Client: The target is a peptidase M41-like protein from Phyllobacteriaceae.

Target sequence: MTKYNNTPLVFTARTKTDDNYEPSNWIRREILKPQYHEAGHAVVARLTGFRVEWVSIDPAFIDNNAIAIENMCTGFGPVCMTISSDRLNPIVNPIGGLPRRGIRTKEDRETIIGYVIHVLAGPYVEREIDSASFDRTVCERDFGQVAMILSLAEPNRSARKKLLNVAHRRLNKMLDDHWASIQNVARALHIHRTLFGHQIDAIMSGVELPEAA

Starting binder: RVDLRDFVDALLRRFDDNDDDSDDEFDRDVIKYLRSRVRALQRYGDRNDPAFPSAVSIDPDAIFAFLFGA

Here is the predicted structure of the unmutated complex.
């Protein structure tokens, strides 16, 4: 039984929420949202075969360790640093001009769907913990990344929509099957502020991290 | 070597050359995203940040992180 909202988030034109604002509920949800959003990215990246170097909510760590252009230009706080170029470049190759290759094999298709699922995982997890106040505009970068990779990988509009539908269904099942891992990573991220890839893998295997000193 | 700004501009021209308005929401989201990336590069370059190299070399991880996120 799926506990998650079945409405796809991508390509709906919602730019703000018209909600009854309550400060205590908003503050509590805002404190928890970044950890869950990034935990969704990290856990699902590992499930779809992408390497995660680190995930962090610590501005000082991010400023010293992220690719500076992304963090300085966007002003975003939390970051999940996923390494995807080794798996994506053979399919979308952005360097030699616009890619002509696209999806050609079943393995290419699975790689693209996996990437899309891992990017969507942040917004989908965030919506799950705060569906009443969820604001799609906060996740515009995630949705832009999905749109970009699909446009490079699949030029046919109908085929792109089919890939999104598959991604949505698989992501809902992943969230249902792995929600405990997402919660555990989010809690650890709250405590430690930065988690490295091996720590994320340990948490997903049921290992507790030592308490921070 | 390819300037990352020139690369993003080339991608924008690809989507601007599609004059079909019937599937605009998907292409519009890509164009909006690409324009935000170009503006971010302009602001970053204008601030003369020493962490940003003056001559952009092709680095697959940097391009992927910039376009596709962390």
């Amino acid at each position: 039984m799926t506990k998650y909202n079945n409405t796809p988030l991508v390509f709906t034109a919602r730019t703000k929420t018209d909600d009854n604002y309550e400060p205590s509920n908003w503050i509590r949800r805002e404190i928890l949202k970044p950890q869950y959003h990034e935990a969704g990215h990290a856990v699902v990246a590992r499930l779809t075969g992408f390497r995660v170097e680190w995930v962090s909510i610590d501005p000082a760590f991010i400023d010293n360790n992220a690719i500076a252009i992304e963090n300085m230009c966007t002003g975003f706080g939390p970051v999940c640093m996923t390494i995807s170029s080794d798996r994506l470049n053979p399919i979308v190759n952005p360097i030699g001009g616009l890619p002509r290759r696209g999806i050609r094999t079943k393995e290419d298709r699975e790689t693209i769907i996996g990437y899309v699922i891992h990017v969507l995982a942040g917004p989908y997890v965030e919506r799950e913990i705060d569906s009443a106040s969820f604001d799609r505009t906060v996740c515009e970068r995630d949705f832009g990344q999905v749109a970009m990779i699909l446009s490079l990988a699949e030029p046919n509009r109908s085929a792109r929509k089919k890939l999104l539908n598959v991604a949505h269904r698989r992501l809902n099942k992943m969230l249902d099957d792995h929600w405990a891992s997402i919660q555990n990573v989010a809690r650890a991220l709250h405590i430690h502020r930065t988690l490295f890839g091996h720590q994320i893998d340990a948490i997903m295997s049921g290992v507790e991290l030592p308490e921070a000193a | 070597r390819v300037d990352l700004r020139d690369f993003v501009d080339a991608l924008l021209r690809r989507f601007d050359d599609n004059d079909d308005d019937s599937d605009d929401e998907f292409d519009r989201d890509v164009i909006k995203y690409l324009r935000s990336r170009v503006r971010a590069l302009q602001r970053y370059g204008d601030r003369n940040d020493p962490a940003f190299p003056s001559a952009v070399s092709i680095d697959p991880d940097a391009i992927f992180a910039f376009l596709f996120g962390a």

Consultant: All the structures and binding changes here are a model's predictions, not measurements.

Client: The first trial is D29E in the binder's second helix. What happens?

Consultant: D29 has no contacts to describe, since the starting design cannot be placed reliably. With E29, predicted binding is stronger. It grazes the target's F143 and A147, and glutamate's longer reach or greater liking for helices may help. This becomes the template, the design that further substitutions build on.

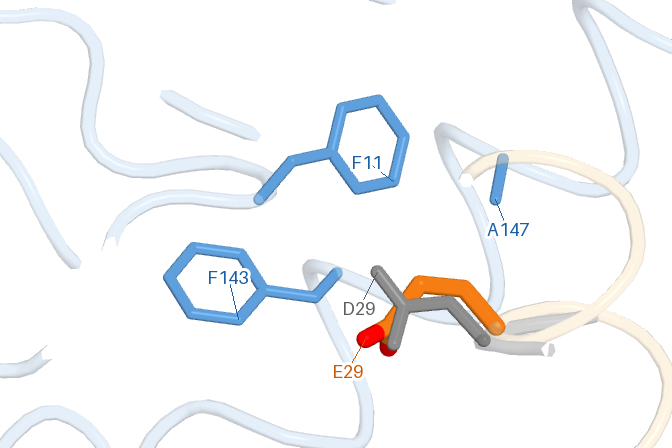
D29E near target F11, F143 and A147, with the old side chain gray, the new one orange and target residues blue. In every panel, a dashed line is a polar contact in that particular model; the text counts only contacts that most of the models share.

Client: What about F15Y, in a binder loop?

Consultant: F15 rests against the target's S151. Predicted binding is essentially unchanged. Tyrosine hydrogen-bonds to that serine, perhaps just repaying the cost of taking its hydroxyl out of water. The template keeps F15.

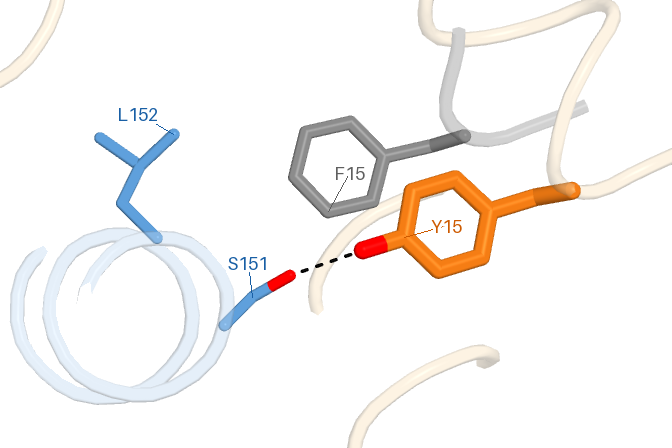
F15Y beside target S151 and L152.

Client: And F26I together with I63A?

Consultant: F26, in the second helix, lies against target A147, L150, R160 and K161, while I63, in the third, meets target I95. The variant is predicted to bind more tightly, and both substitutions are kept. I26 still touches A147 and R160, A63 only brushes I95, and binder D27 gains a salt bridge to target R157 as binder E25 loses one. Smaller side chains may let the helices settle better, though neither can be credited alone.

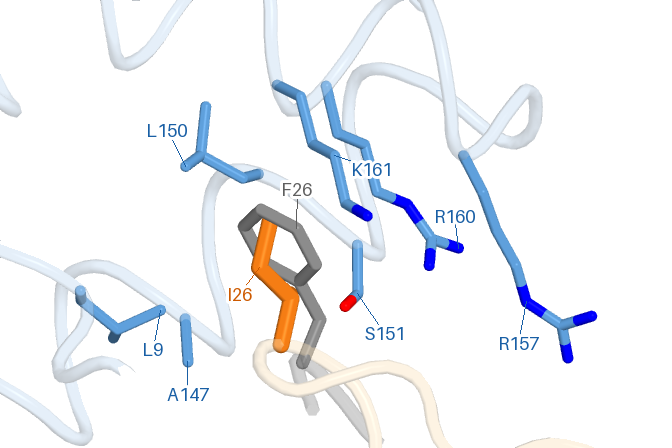
F26I among target A147, L150, R157, R160 and K161.

Client: How do I58M and F66A fare?

Consultant: Loop residue I58 and third-helix F66 both contact the target's I69. This design is far less likely to bind, by the model, and is dropped. It has no dependable placement, possibly because removing the ring while reshaping its neighbor undoes the hydrophobic cover over I69.

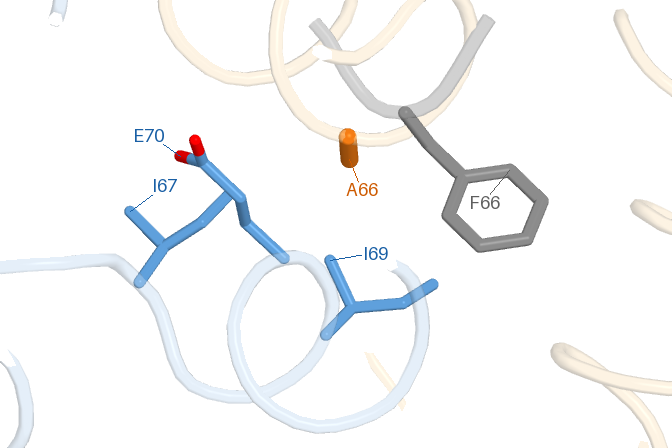
F66A near target I67, I69 and E70.

Client: What does F68Q do?

Consultant: F68, in the third helix, nestles among target P94, M148, I149 and L152, and its backbone hydrogen-bonds to target Y115. Predicted binding is weaker, so F68 stays. Glutamine touches Y115 and hydrogen-bonds to target S84, but a polar amide is probably a poor exchange for that nonpolar packing.

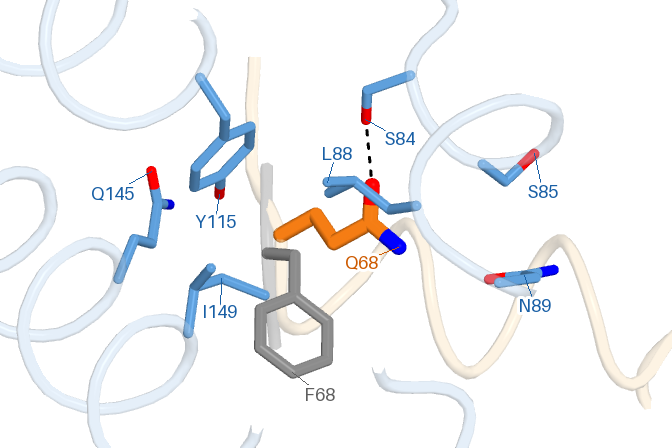
F68Q with target S84, Y115 and I149.

Client: Suppose we take A63F.

Consultant: A63 just skims the target's I95. The variant is expected to be a weaker binder, and alanine remains. F63 finds no lasting target contact, while binder F7, F15 and F68 each lose some packing. The bulky ring may unsettle the surrounding arrangement.

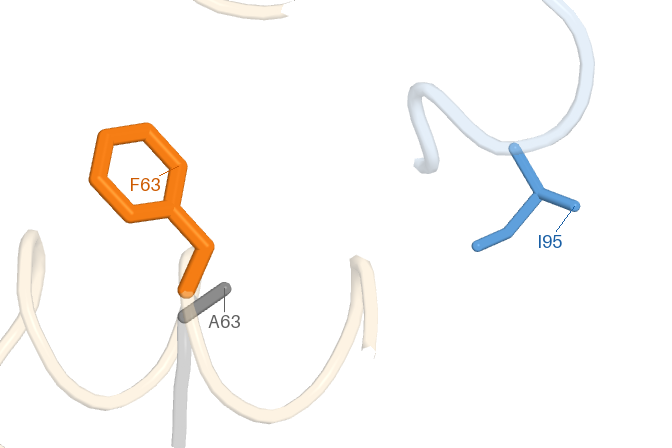
A63F near target I95.

Client: What about E29R with F64L?

Consultant: In the template, E29 sits against target A147, and third-helix F64 against target S85, L88 and P94. The pair is predicted to bind more weakly and is set aside. R29 reaches the target's F11 and forms a salt bridge with its E140, but L64 loses L88. The lost aromatic bulk may outweigh the new bridge, or the charge reversal may itself be costly.

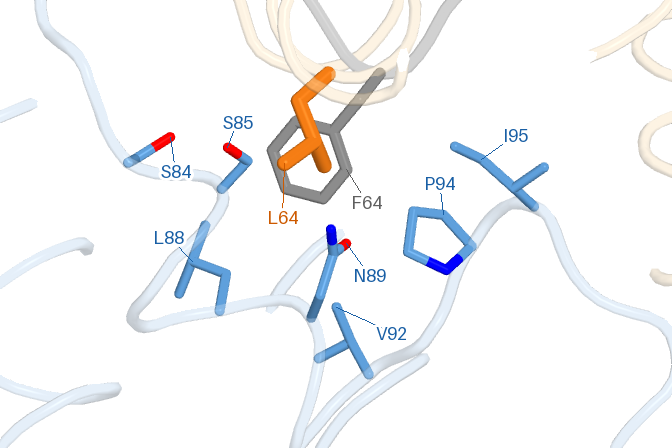
F64L near target S85, L88 and P94.

Client: And Y44W plus F66L?

Consultant: Y44, in the second helix, covers target M72 and C73, and F66 contacts target I69. Predicted binding weakens, so neither is kept. W44 retains only M72, L66 still meets I69, and binder R37 loses its salt bridge to target E70. Both remain hydrophobic, which suggests that shape matters on this patch too.

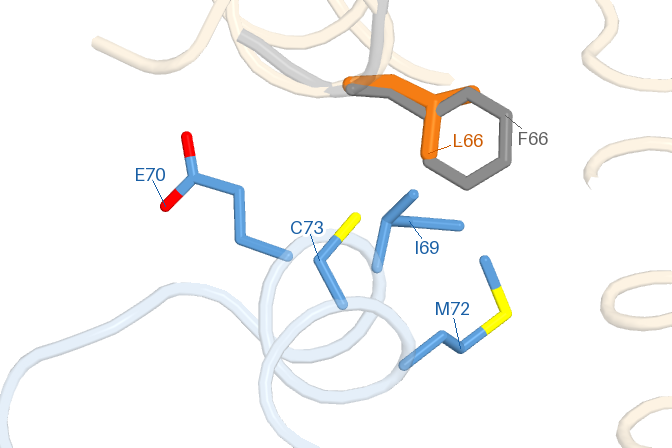
F66L beside target I69, E70, M72 and C73.

Client: What comes of V30K and Y33V, both in the second helix?

Consultant: V30 leans on the target's A147 and M148, and Y33 stretches across its R141, G144, Q145 and M148. The result is expected to be a much weaker binder, and the template stands. The model cannot settle on a bound position. Putting a charge against nonpolar residues could explain this, as could losing the broad ring that covers the tiny G144.

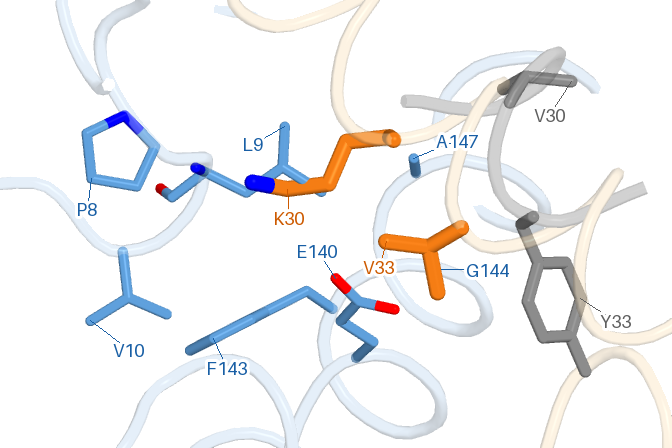
V30K and Y33V laid onto the template's pose, near target E140, F143, G144 and A147.

Client: How about S22I with E29D?

Consultant: Loop residue S22 lightly touches target R157, and E29 rests on target A147. This variant is less likely to bind, by the model, and is discarded. I22 makes no consistent contact, and D29 only grazes A147. That fits the earlier preference for glutamate, although I22 may share the blame.

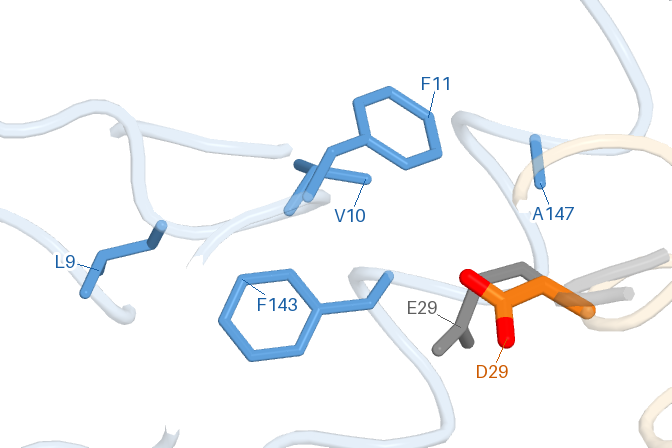
E29D near target F11, F143 and A147.

Client: What does R14H change in the binder's first helix?

Consultant: R14 lies close to the target's R100, another positive charge. Predicted binding holds about level, and R14 stays. Histidine has no stable target contact, so relieving that apparent repulsion seems to be worth little.

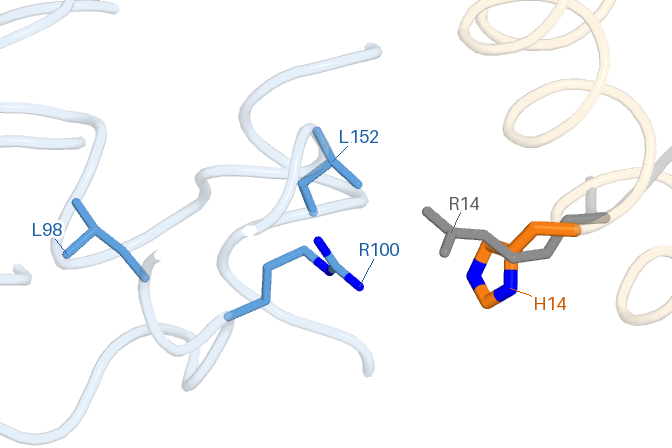
R14H near target L98, R100 and L152.

Client: And F7L with G69Q?

Consultant: First-helix F7 contacts target P94 and I95, while G69, in the binder's tail, just reaches target T82 and Q145. Predicted binding is stronger, and both enter the template. L7 keeps I95, while Q69 lies against target M81 and its backbone hydrogen-bonds to target R141 and Q145. Binder D20 also gains a salt bridge to target R157. A better anchored tail is a plausible cause, though the substitutions are not tested separately.

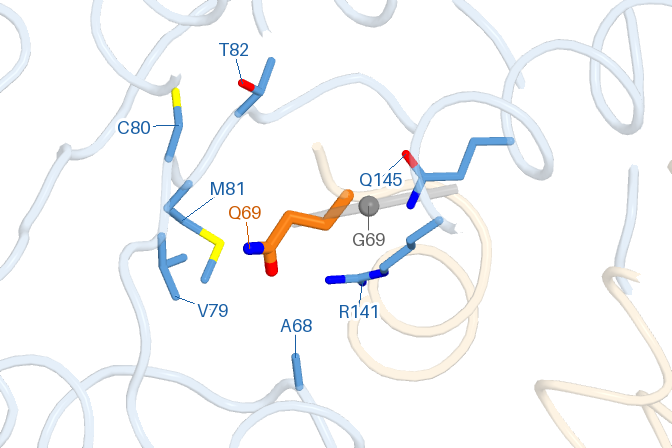
G69Q among target M81, T82, R141 and Q145.

Client: What about R14N and D20Y?

Consultant: R14 is still near target R100, and loop residue D20 has that bridge to R157. The design is about as likely to bind as the template, by the model, and is not adopted. N14 has no regular partner, and Y20 scarcely meets R157. Binder D19 picks up a backbone hydrogen bond to R157, which may offset lost salt bridges.

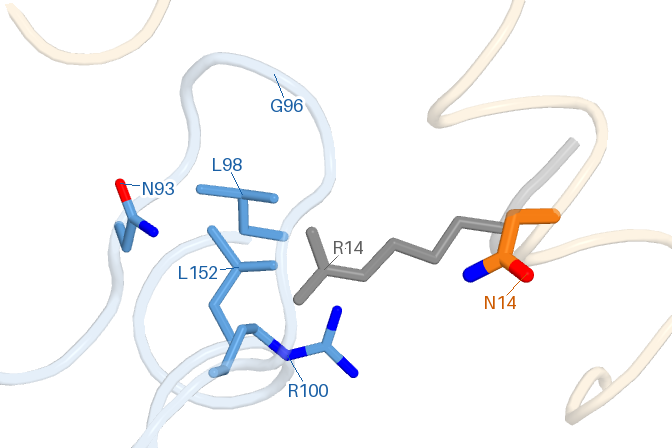
R14N near target L98, R100 and L152.

Client: How does L7F do alongside F68V?

Consultant: L7 touches target I95. F68 sits among target P94, Y115, M148, I149 and L152, with its backbone bond to Y115. Predicted binding hardly moves, so the template is unchanged. F7 shifts to P94, and V68 meets target S85, L88, Y115 and I149 while preserving the backbone bond. Compared with glutamine, this suggests that nonpolar character matters more than a ring at 68, though F7 could be compensating.

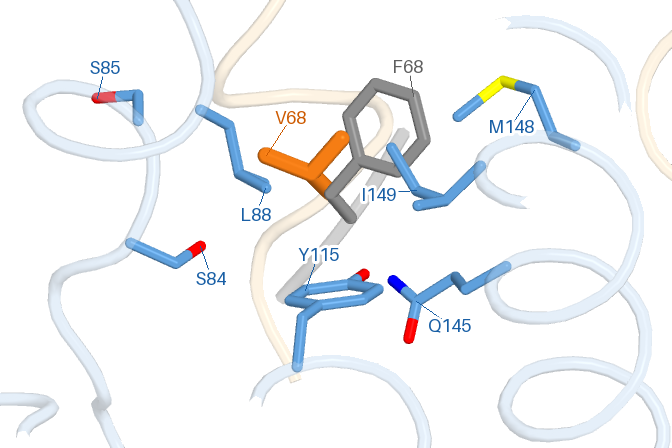
F68V among target S85, L88, Y115 and I149.

Client: And L11H with A40T?

Consultant: First-helix L11 contacts target M148, and second-helix A40 is at the edge of target C73. Together the substitutions are expected to give a stronger binder, and both are carried forward. H11 lies against target P94, M148 and L152 and hydrogen-bonds to the P94 backbone, while T40 makes fuller contact with C73. Histidine's mix of flat ring and polar nitrogen may suit its site, and threonine may fill a gap; either could account for the gain.

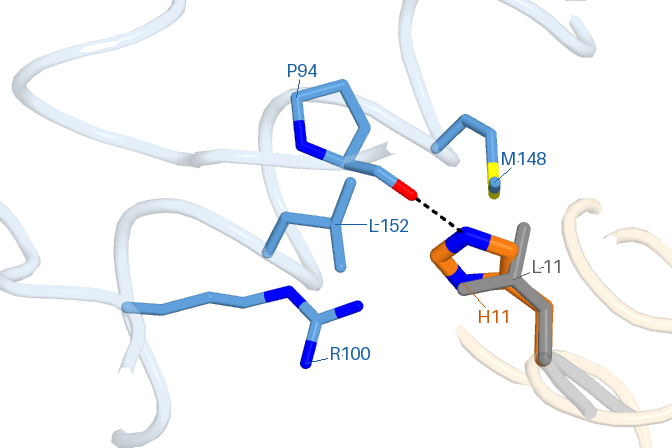
L11H beside target P94, M148 and L152.

Client: What do V30T and K32R do?

Consultant: V30 rests on target A147 and M148, and nearby K32 brushes target E140. Predicted binding is much the same, so neither is retained. T30 keeps M148, adds target S151 and hydrogen-bonds to the A147 backbone, while R32 approaches the target's own positively charged R14. Threonine is close to valine in shape, which may be why it seems tolerated where the lysine-bearing variant was not.

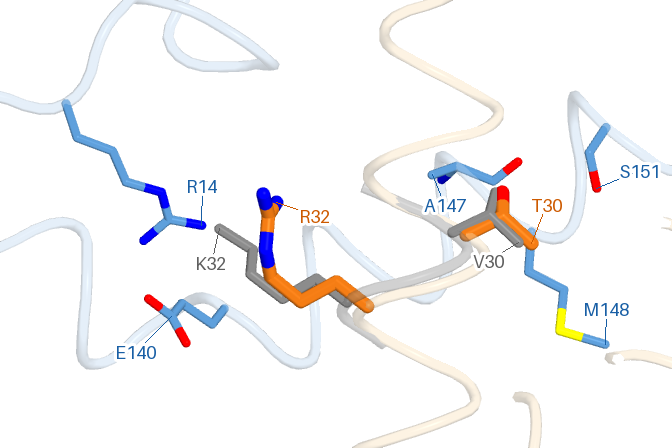
V30T and K32R near target R14, E140, A147, M148 and S151.

Client: Which design comes out best overall?

Consultant: The template carrying F7L, L11H, F26I, D29E, A40T, I63A and G69Q. It is far more likely to bind than the start, by the model, and has a confidently predicted interface.

Its sequence: RVDLRDLVDAHLRRFDDNDDDSDDEIDREVIKYLRSRVRTLQRYGDRNDPAFPSAVSIDPDAAFAFLFQA

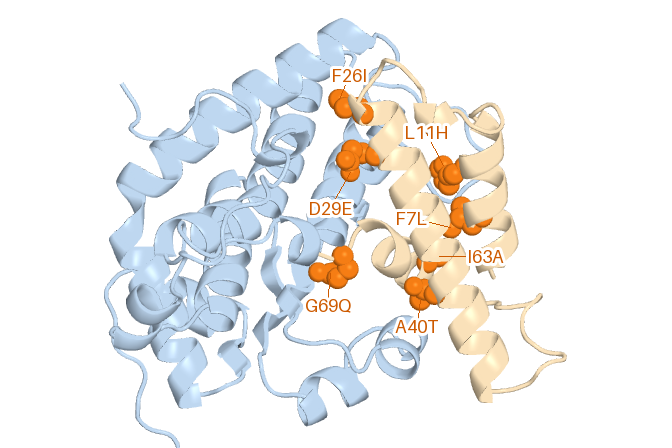
The final complex, with the target pale blue, the binder pale orange and side chains that differ from the start as orange spheres.

Client: So what does this target want from a binder?

Consultant: The predictions favor nonpolar packing with polar links around it, though paired substitutions leave individual contributions uncertain. Binder I26, a compact V30 and an aromatic Y33 follow the target helix bearing G144, A147 and M148. Binder F64 and a hydrophobic residue at 68 cover the region around target L88, P94 and I149, with L7 and H11 alongside P94 and I95. Binder Y44, F66 and the small T40 fit the patch formed by target I69, M72 and C73.

For polar links, the model pairs acidic binder D24 and D27 with target R157 and R160, binder R37 with target E70, and the binder's tail backbone with target Y115, R141 and Q145. It prefers glutamate to aspartate at binder position 29, although E29 is not among the final contacts, and seems indifferent to the changes tried at 14 and 15.

The predictions argue against a bulky ring at binder position 63 and glutamine at 68, and, less certainly, against lysine at 30 or shrinking the aromatics at 33, 64 and 66. A new hydrogen bond or salt bridge does not reliably strengthen predicted binding when packing is given up with it.